Biochemist: A tryptophan stands out on this largely helical site. What protein is it part of, and what are the sequences?

The target is a bacterial RsbT co-antagonist protein RsbRD N-terminal domain-containing protein, possibly just one domain of it: MASYSVEFERLWAQRAKDLGRDLTPDETKRLDGELFQAWIDAGRLDELIRTILANFGRDGGLIEIVELGHHLRETRDRARIDTLFRGLISRRVKAFHDWWPRAEEGHIGCMQAAARASAEAMDVYLEYFHSLDTLGLEAERDAVRAEALRFQQRLAPKHVLPKMPKKSTD

The starting design is a 78-residue minibinder: SFEELKEILKKFDDEDSPVASFFLDFLDRQADRLQGSDYSSPPIKEKLEKIEKNGFSPRDVFMAIFKIFSEIFRELLQ

Predicted starting complex, target first:
């Protein structure tokens, strides 16, 4: 079976040929959404998870996470929920830690990268937490909450703002 | 209110630095879960307003925004 990216590139090229031009960014996004949903409908869930975890061509793939997450919750597929969200958390948290030391030093590009990684990590933790909650898996939900709170502690480290000057220009 | 926080954050991320934009997008995605919560609590709003008034360095602004969003994240986990 062709990988998602190979099939996407093939369909993109076929549509571009039919149109006589390259697809616009909007047309490309629509094709991606159509293919993603087609794979969900076909039950190619393990392949989709591998694609999402490979960070397929997107700024974190949040739409795909929400769509696949919705499907997995509806079908109560606990094993795939774990595989998807554990994999995303591992990758997003690693990316944050890779950028954080330079971001802490004030490097602008690293601040941007760390902010993106942390926002994406927060989204994934919340989606995982709510997925387990929806399934009634309270012990597992509480374990994810505890892990997320440990990550939150690193987001608010000992590096707080200096005390605000009292009676500044007010 | 939640909208007040977003308005303040937009002032920090106007043209060159997308740091606040990643957090603004996060806030938008979490808006339904944040309805009825008091994230406009005086300490957070006061801290942001003082950052705006005092013109702290980009690093200090980044760390403040980061801390605020870590607190919002903590609240979203209950």

Structural biologist: That is the target's Trp100, which faces binder helix 4, while binder helix 2 covers the neighbouring surface. Every structure here, and every gain, loss or tie, is a computational estimate.

Biochemist: The first trial swaps binder Phe56 to Leu. What does that residue do?

Structural biologist: It sits in a loop, resting on the target's Met164. By the score, the variant is level with the starting design, which remains the current lead. Leu56 finds no lasting partner, so that contact probably contributes little.

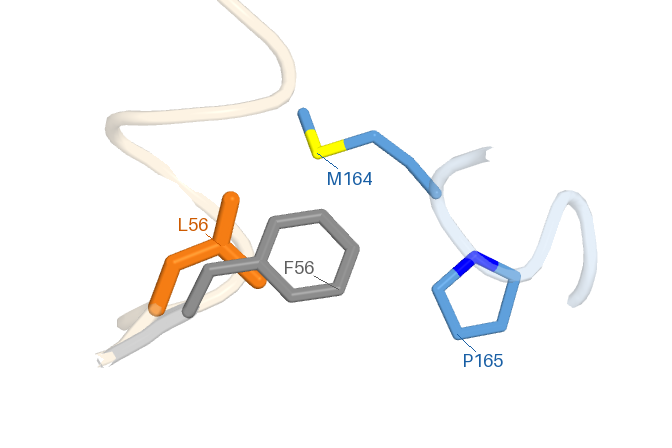
Binder Phe56 to Leu near target Met164 and Pro165, with the old side chain gray, the new one orange and target residues blue. In every panel, a dashed line is a polar contact in that particular model; the discussion ignores those that don't recur across predictions.

Biochemist: What about Ala64 to Trp with Phe73 to Tyr?

Structural biologist: Both are on helix 4. Ala64 has no regular partner, while Phe73 nestles among the target's Met122, Tyr125, Leu126, Ala148 and Gln152. The pair is far inferior by the score and is dropped. The complex cannot be modelled with confidence. Burying a hydroxyl could be costly, as could fitting a bulky indole, and the two are inseparable here.

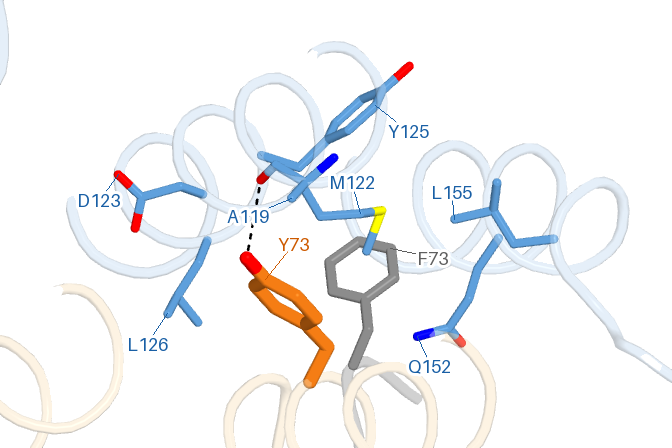
Binder Phe73 to Tyr, with target Met122, Tyr125, Leu126 and Gln152.

Biochemist: And Phe23 to Leu with Ala64 to Gly?

Structural biologist: Phe23, on helix 2, lies against target Ala115 and Met122; Ala64 has no consistent contact. The score rates this variant far inferior, so the starting design stays. Neither new residue holds onto the target. Leucine may fall short of the surface the ring covers, and glycine may loosen helix 4.

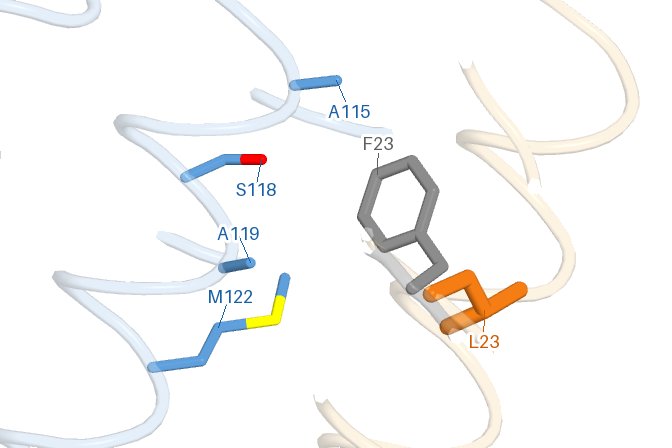
Binder Phe23 to Leu, with target Ala115, Ala119 and Met122.

Biochemist: What happens with Asp16 to Ile?

Structural biologist: Asp16, on helix 2, has no stable contact with the target. This swap is superior by the score and becomes the current lead. Ile16 just grazes target Met111. A nonpolar side chain plausibly suits that greasy neighbour better than a carboxylate, though so light a touch is only a partial explanation.

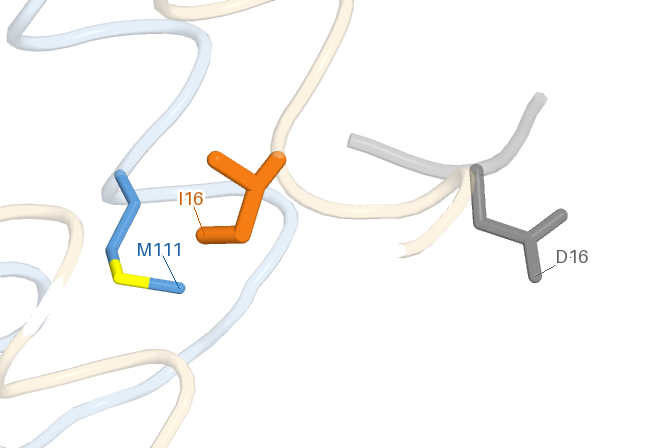
Binder Asp16 to Ile near target Met111, with the old binder laid onto the new pose.

Biochemist: How do Arg59 to Glu and Phe62 to Met fare together?

Structural biologist: On helix 4, Arg59 hydrogen-bonds to the target's Glu104 backbone and leans on Gly106, while Phe62 meets Trp100, Ala103 and Met111. The score finds them comparable to the current lead, which is retained. Glu59 loses the hydrogen bond but touches Gly106, Ile108 and Met111, and Met62 lies on Ile108 and Met111. Binder Met63 also gains Met111, while binder Val19 loses it and binder Phe66 loses target Phe96. Gains and losses seem to cancel.

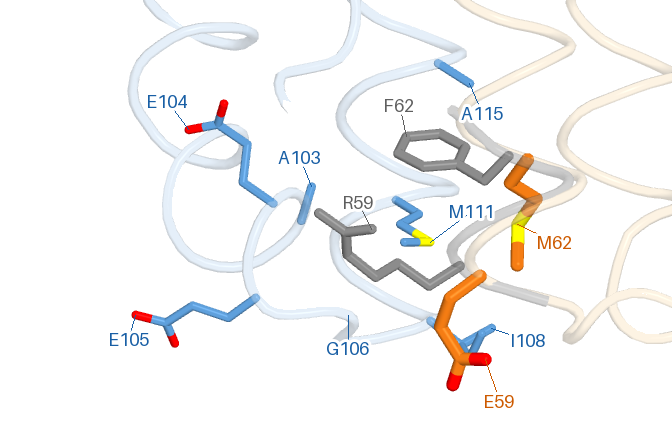
Binder Arg59 to Glu and Phe62 to Met, with target Glu104, Gly106, Ile108 and Met111.

Biochemist: And Ser70 to Gly?

Structural biologist: Ser70, on helix 4, touches target Gln152 and Leu155, with a backbone hydrogen bond to Gln152. The score is essentially unchanged, and the swap is not kept. Gly70 only brushes those residues, while binder Leu77 picks up target Phe129. The serine's contacts appear dispensable, or else compensated.

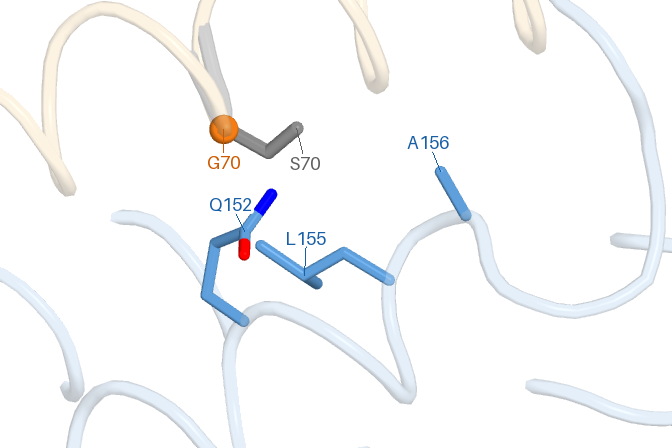
Binder Ser70 to Gly, with target Gln152, Leu155 and Ala156.

Biochemist: What does Phe66 to Trp do?

Structural biologist: Phe66 reaches from helix 4 into a target pocket lined by Phe96, Trp100, Ala114, Ala115, Ser118 and Leu155. Tryptophan is inferior by the score, so it is set aside. It meets the same residues, and binder Leu77 again gains target Phe129. The contacts don't explain the decline, though the larger ring may crowd the pocket.

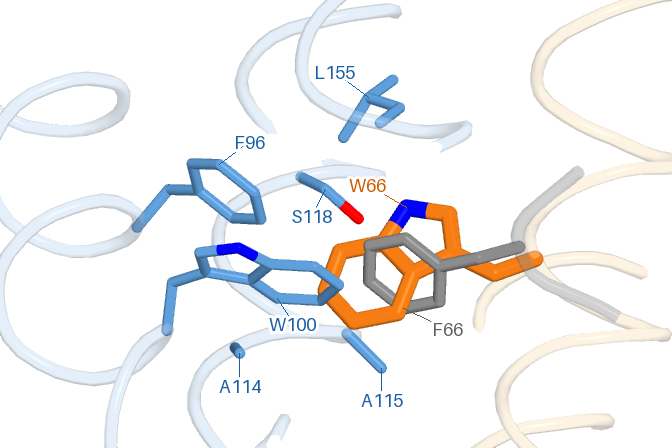
Binder Phe66 to Trp, with target Phe96, Trp100, Ser118 and Leu155.

Biochemist: What about Phe73 to Thr?

Structural biologist: This is the ring surrounded by target Met122, Tyr125, Leu126, Ala148 and Gln152. By the score, the variant is inferior by a wide margin and is discarded. Thr73 touches Met122 and hydrogen-bonds to Gln152 but loses the rest. Some packing appears elsewhere, yet binder Arg33 and Ser70 lose their hydrogen bonds to target His130 and Gln152. A small polar residue probably leaves this largely hydrophobic hollow underfilled.

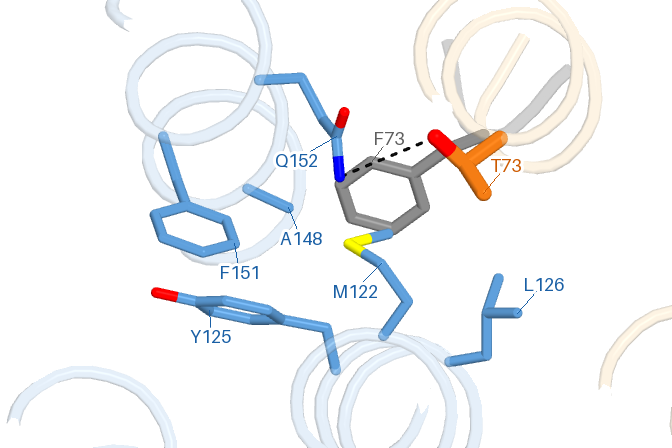
Binder Phe73 to Thr, with target Met122, Tyr125, Leu126, Ala148 and Gln152.

Biochemist: And Ser17 to Gln?

Structural biologist: Ser17, on helix 2, makes no persistent target contact. The score ranks the swap superior, so it joins Ile16 in the current lead. Gln17 has no partner either, leaving the gain unexplained by contacts. Glutamine generally favors helices more than serine does, which might steady the binder.

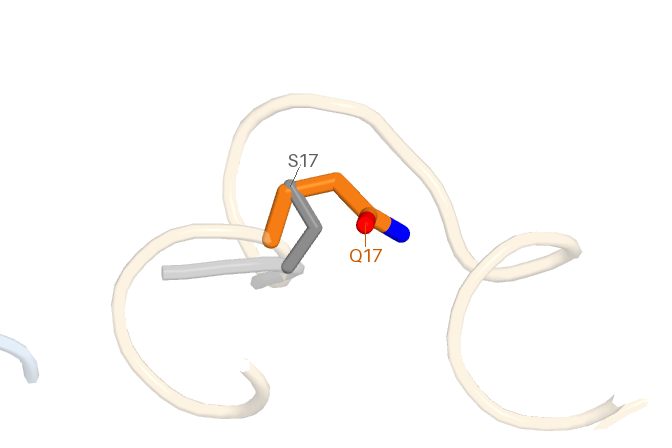
Binder Ser17 to Gln, with no target residue close enough to be drawn.

Biochemist: How about Phe26 to Ile with Ala64 to Ile?

Structural biologist: Phe26, on helix 2, spans target Met122, Asp123 and Leu126, and Ala64 now skims Leu161. The result is greatly inferior by the score; neither swap is kept. Ile26 touches Ala119 and Asp123, abandoning Met122 and Leu126, while Ile64 meets Pro162 and Met164. Binder Arg74 also loses target Gln152. Removing the ring could explain it, but every variant altering Ala64 has fared poorly too, always alongside another swap.

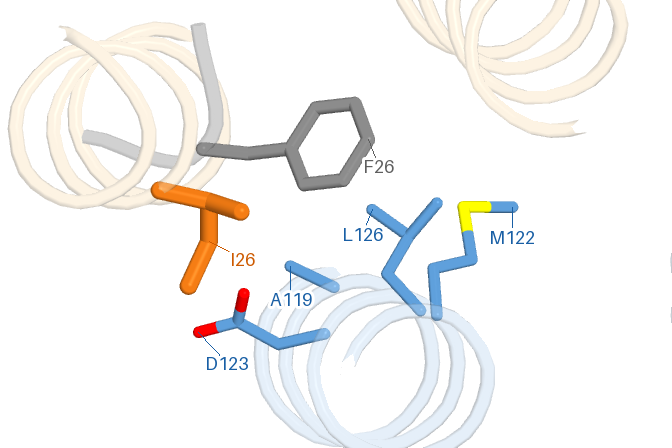
Binder Phe26 to Ile, with target Ala119, Met122, Asp123 and Leu126.

Biochemist: What comes of Lys47 to Arg with Met63 to Leu?

Structural biologist: In the current lead, Lys47 on helix 3 has no firm contact, and Met63 on helix 4 rests on target Trp100. Together the swaps are superior by the score, and both carry forward. Arg47 remains unengaged, whereas Leu63 touches Trp100, Pro157 and His159, and binder Ser70 gains target Ala156. Branched leucine may fit well between the tryptophan and that target loop, but its share of the gain isn't isolated.

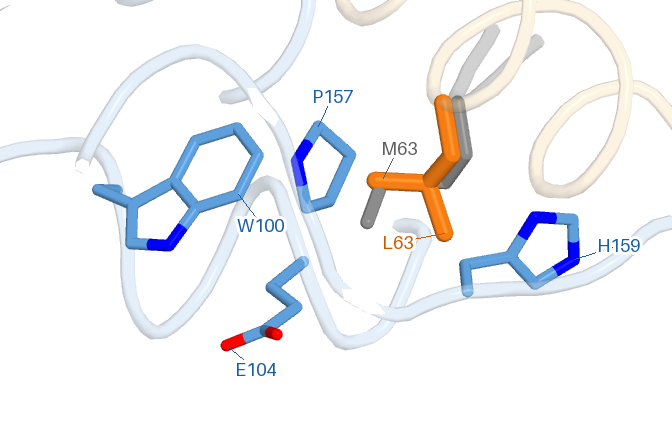
Binder Met63 to Leu, with target Trp100, Pro157 and His159.

Biochemist: Then Leu63 to Thr with Lys67 to Ala?

Structural biologist: Leu63 has the partners just described, and Lys67, a turn along the helix, lightly touches target Leu155, Pro157 and His159. The score marks this pair inferior, so the current lead stands. Thr63 loses steady contact, and Ala67 only skims Leu155 and Ala156. Lost hydrophobic cover on Trp100 is a plausible cause, although shortening the lysine may matter too.

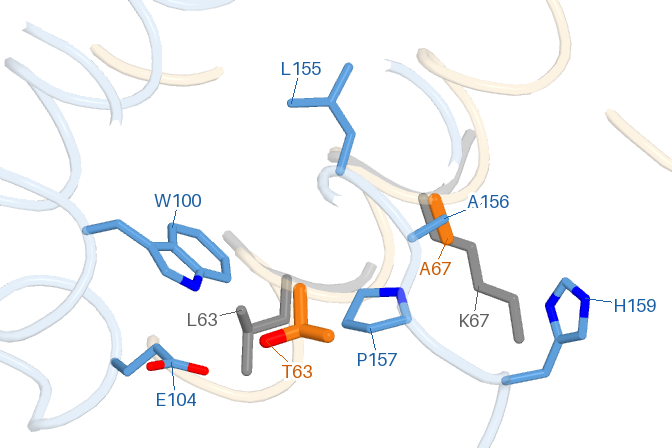
Binder Leu63 to Thr and Lys67 to Ala, with target Trp100, Leu155, Pro157 and His159.

Biochemist: And Arg33 to Met?

Structural biologist: Arg33, on helix 2, forms a salt bridge with target Glu127 and both hydrogen-bonds to and lies against His130. By the score, methionine is far inferior and is rejected. Met33 settles on target Leu126 instead, and binder Asn54 gains target Met164. Methionine offers length without charge or hydrogen-bond donors, so those polar links probably matter greatly to predicted binding.

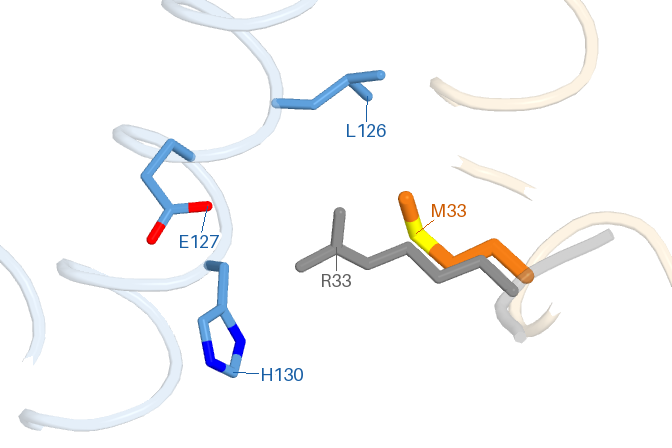
Binder Arg33 to Met, with target Leu126, Glu127 and His130.

Biochemist: What about Phe26 to Tyr with Glu71 to Asp?

Structural biologist: Phe26 still covers target Met122, Asp123 and Leu126, while Glu71 on helix 4 grazes Gln152. This combination proves markedly inferior by the score and goes no further. Tyr26 keeps only Met122, and Asp71 still grazes Gln152. Binder Phe23 loses target Ala115 and Met122, and binder Gln30 loses its hydrogen bond to target Asp123. The hydroxyl may displace helix 2. With the isoleucine result, this suggests a preference for a plain aromatic ring, although aspartate could also weaken helix 4.

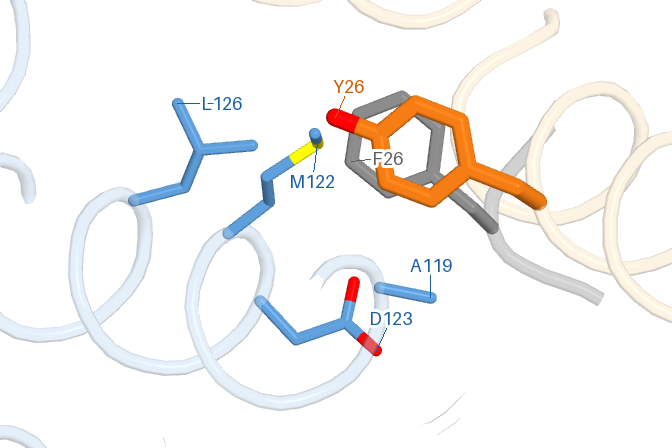
Binder Phe26 to Tyr, with target Ala119, Met122, Asp123 and Leu126.

Biochemist: And Tyr39 to Leu with Phe66 to Met?

Structural biologist: Tyr39 lies in a loop without regular target contact, and Phe66 occupies the pocket by target Phe96 and Trp100. The score judges the pair superior, making it the current lead. Leu39 has no partner, and Met66 keeps only Phe96, so contacts don't account for the gain. A slimmer, flexible side chain might relieve crowding, consistent with the tryptophan result, but Leu39 could also be responsible.

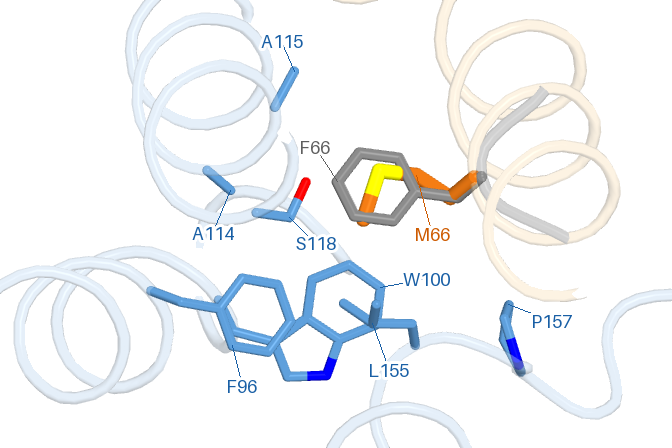
Binder Phe66 to Met, with target Phe96, Trp100, Ser118 and Leu155.

Biochemist: Which design is best overall?

Structural biologist: That one, carrying Ile16, Gln17, Leu39, Arg47, Leu63 and Met66. It is far superior to the start by the score, with a confidently predicted interface.

Its sequence is: SFEELKEILKKFDDEIQPVASFFLDFLDRQADRLQGSDLSSPPIKERLEKIEKNGFSPRDVFLAIMKIFSEIFRELLQ

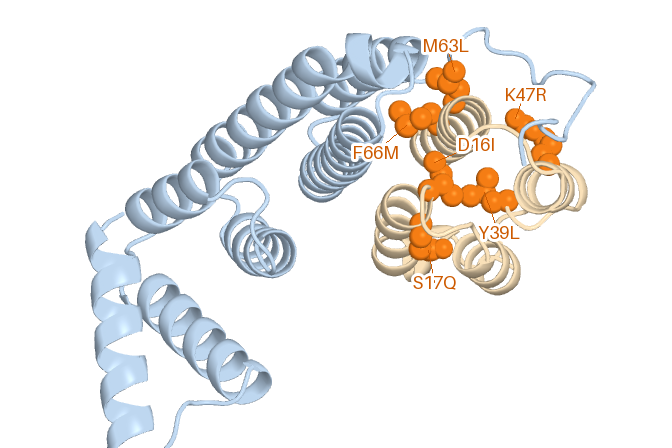
The whole final complex, with the target pale blue, the binder pale orange and side chains that differ from the start as orange spheres.

Biochemist: So what does this target want from a binder?

Structural biologist: The predictions favor binder helices 2 and 4 presenting a hydrophobic core with polar links at its edge. The clearest preferences are Phe73 beside target Met122, Tyr125 and Leu126, and Arg33 against target Glu127 and His130. Paired swaps also support keeping Phe23, Phe26 and Ala64, with leucine at 63 against target Trp100 and methionine at 66 against target Phe96. Binder Arg29 and Gln30 engage target Asp123, but are untested. On helix 2, isoleucine at 16 and glutamine at 17 are favored despite little or no contact, while binder positions 56, 59, 62 and 70 tolerate the swaps tried.

The predictions argue against a small polar residue at 73, an uncharged replacement for Arg33 and a larger ring at 66. Less certainly, they disfavor threonine at 63 and tyrosine at 26 or 73.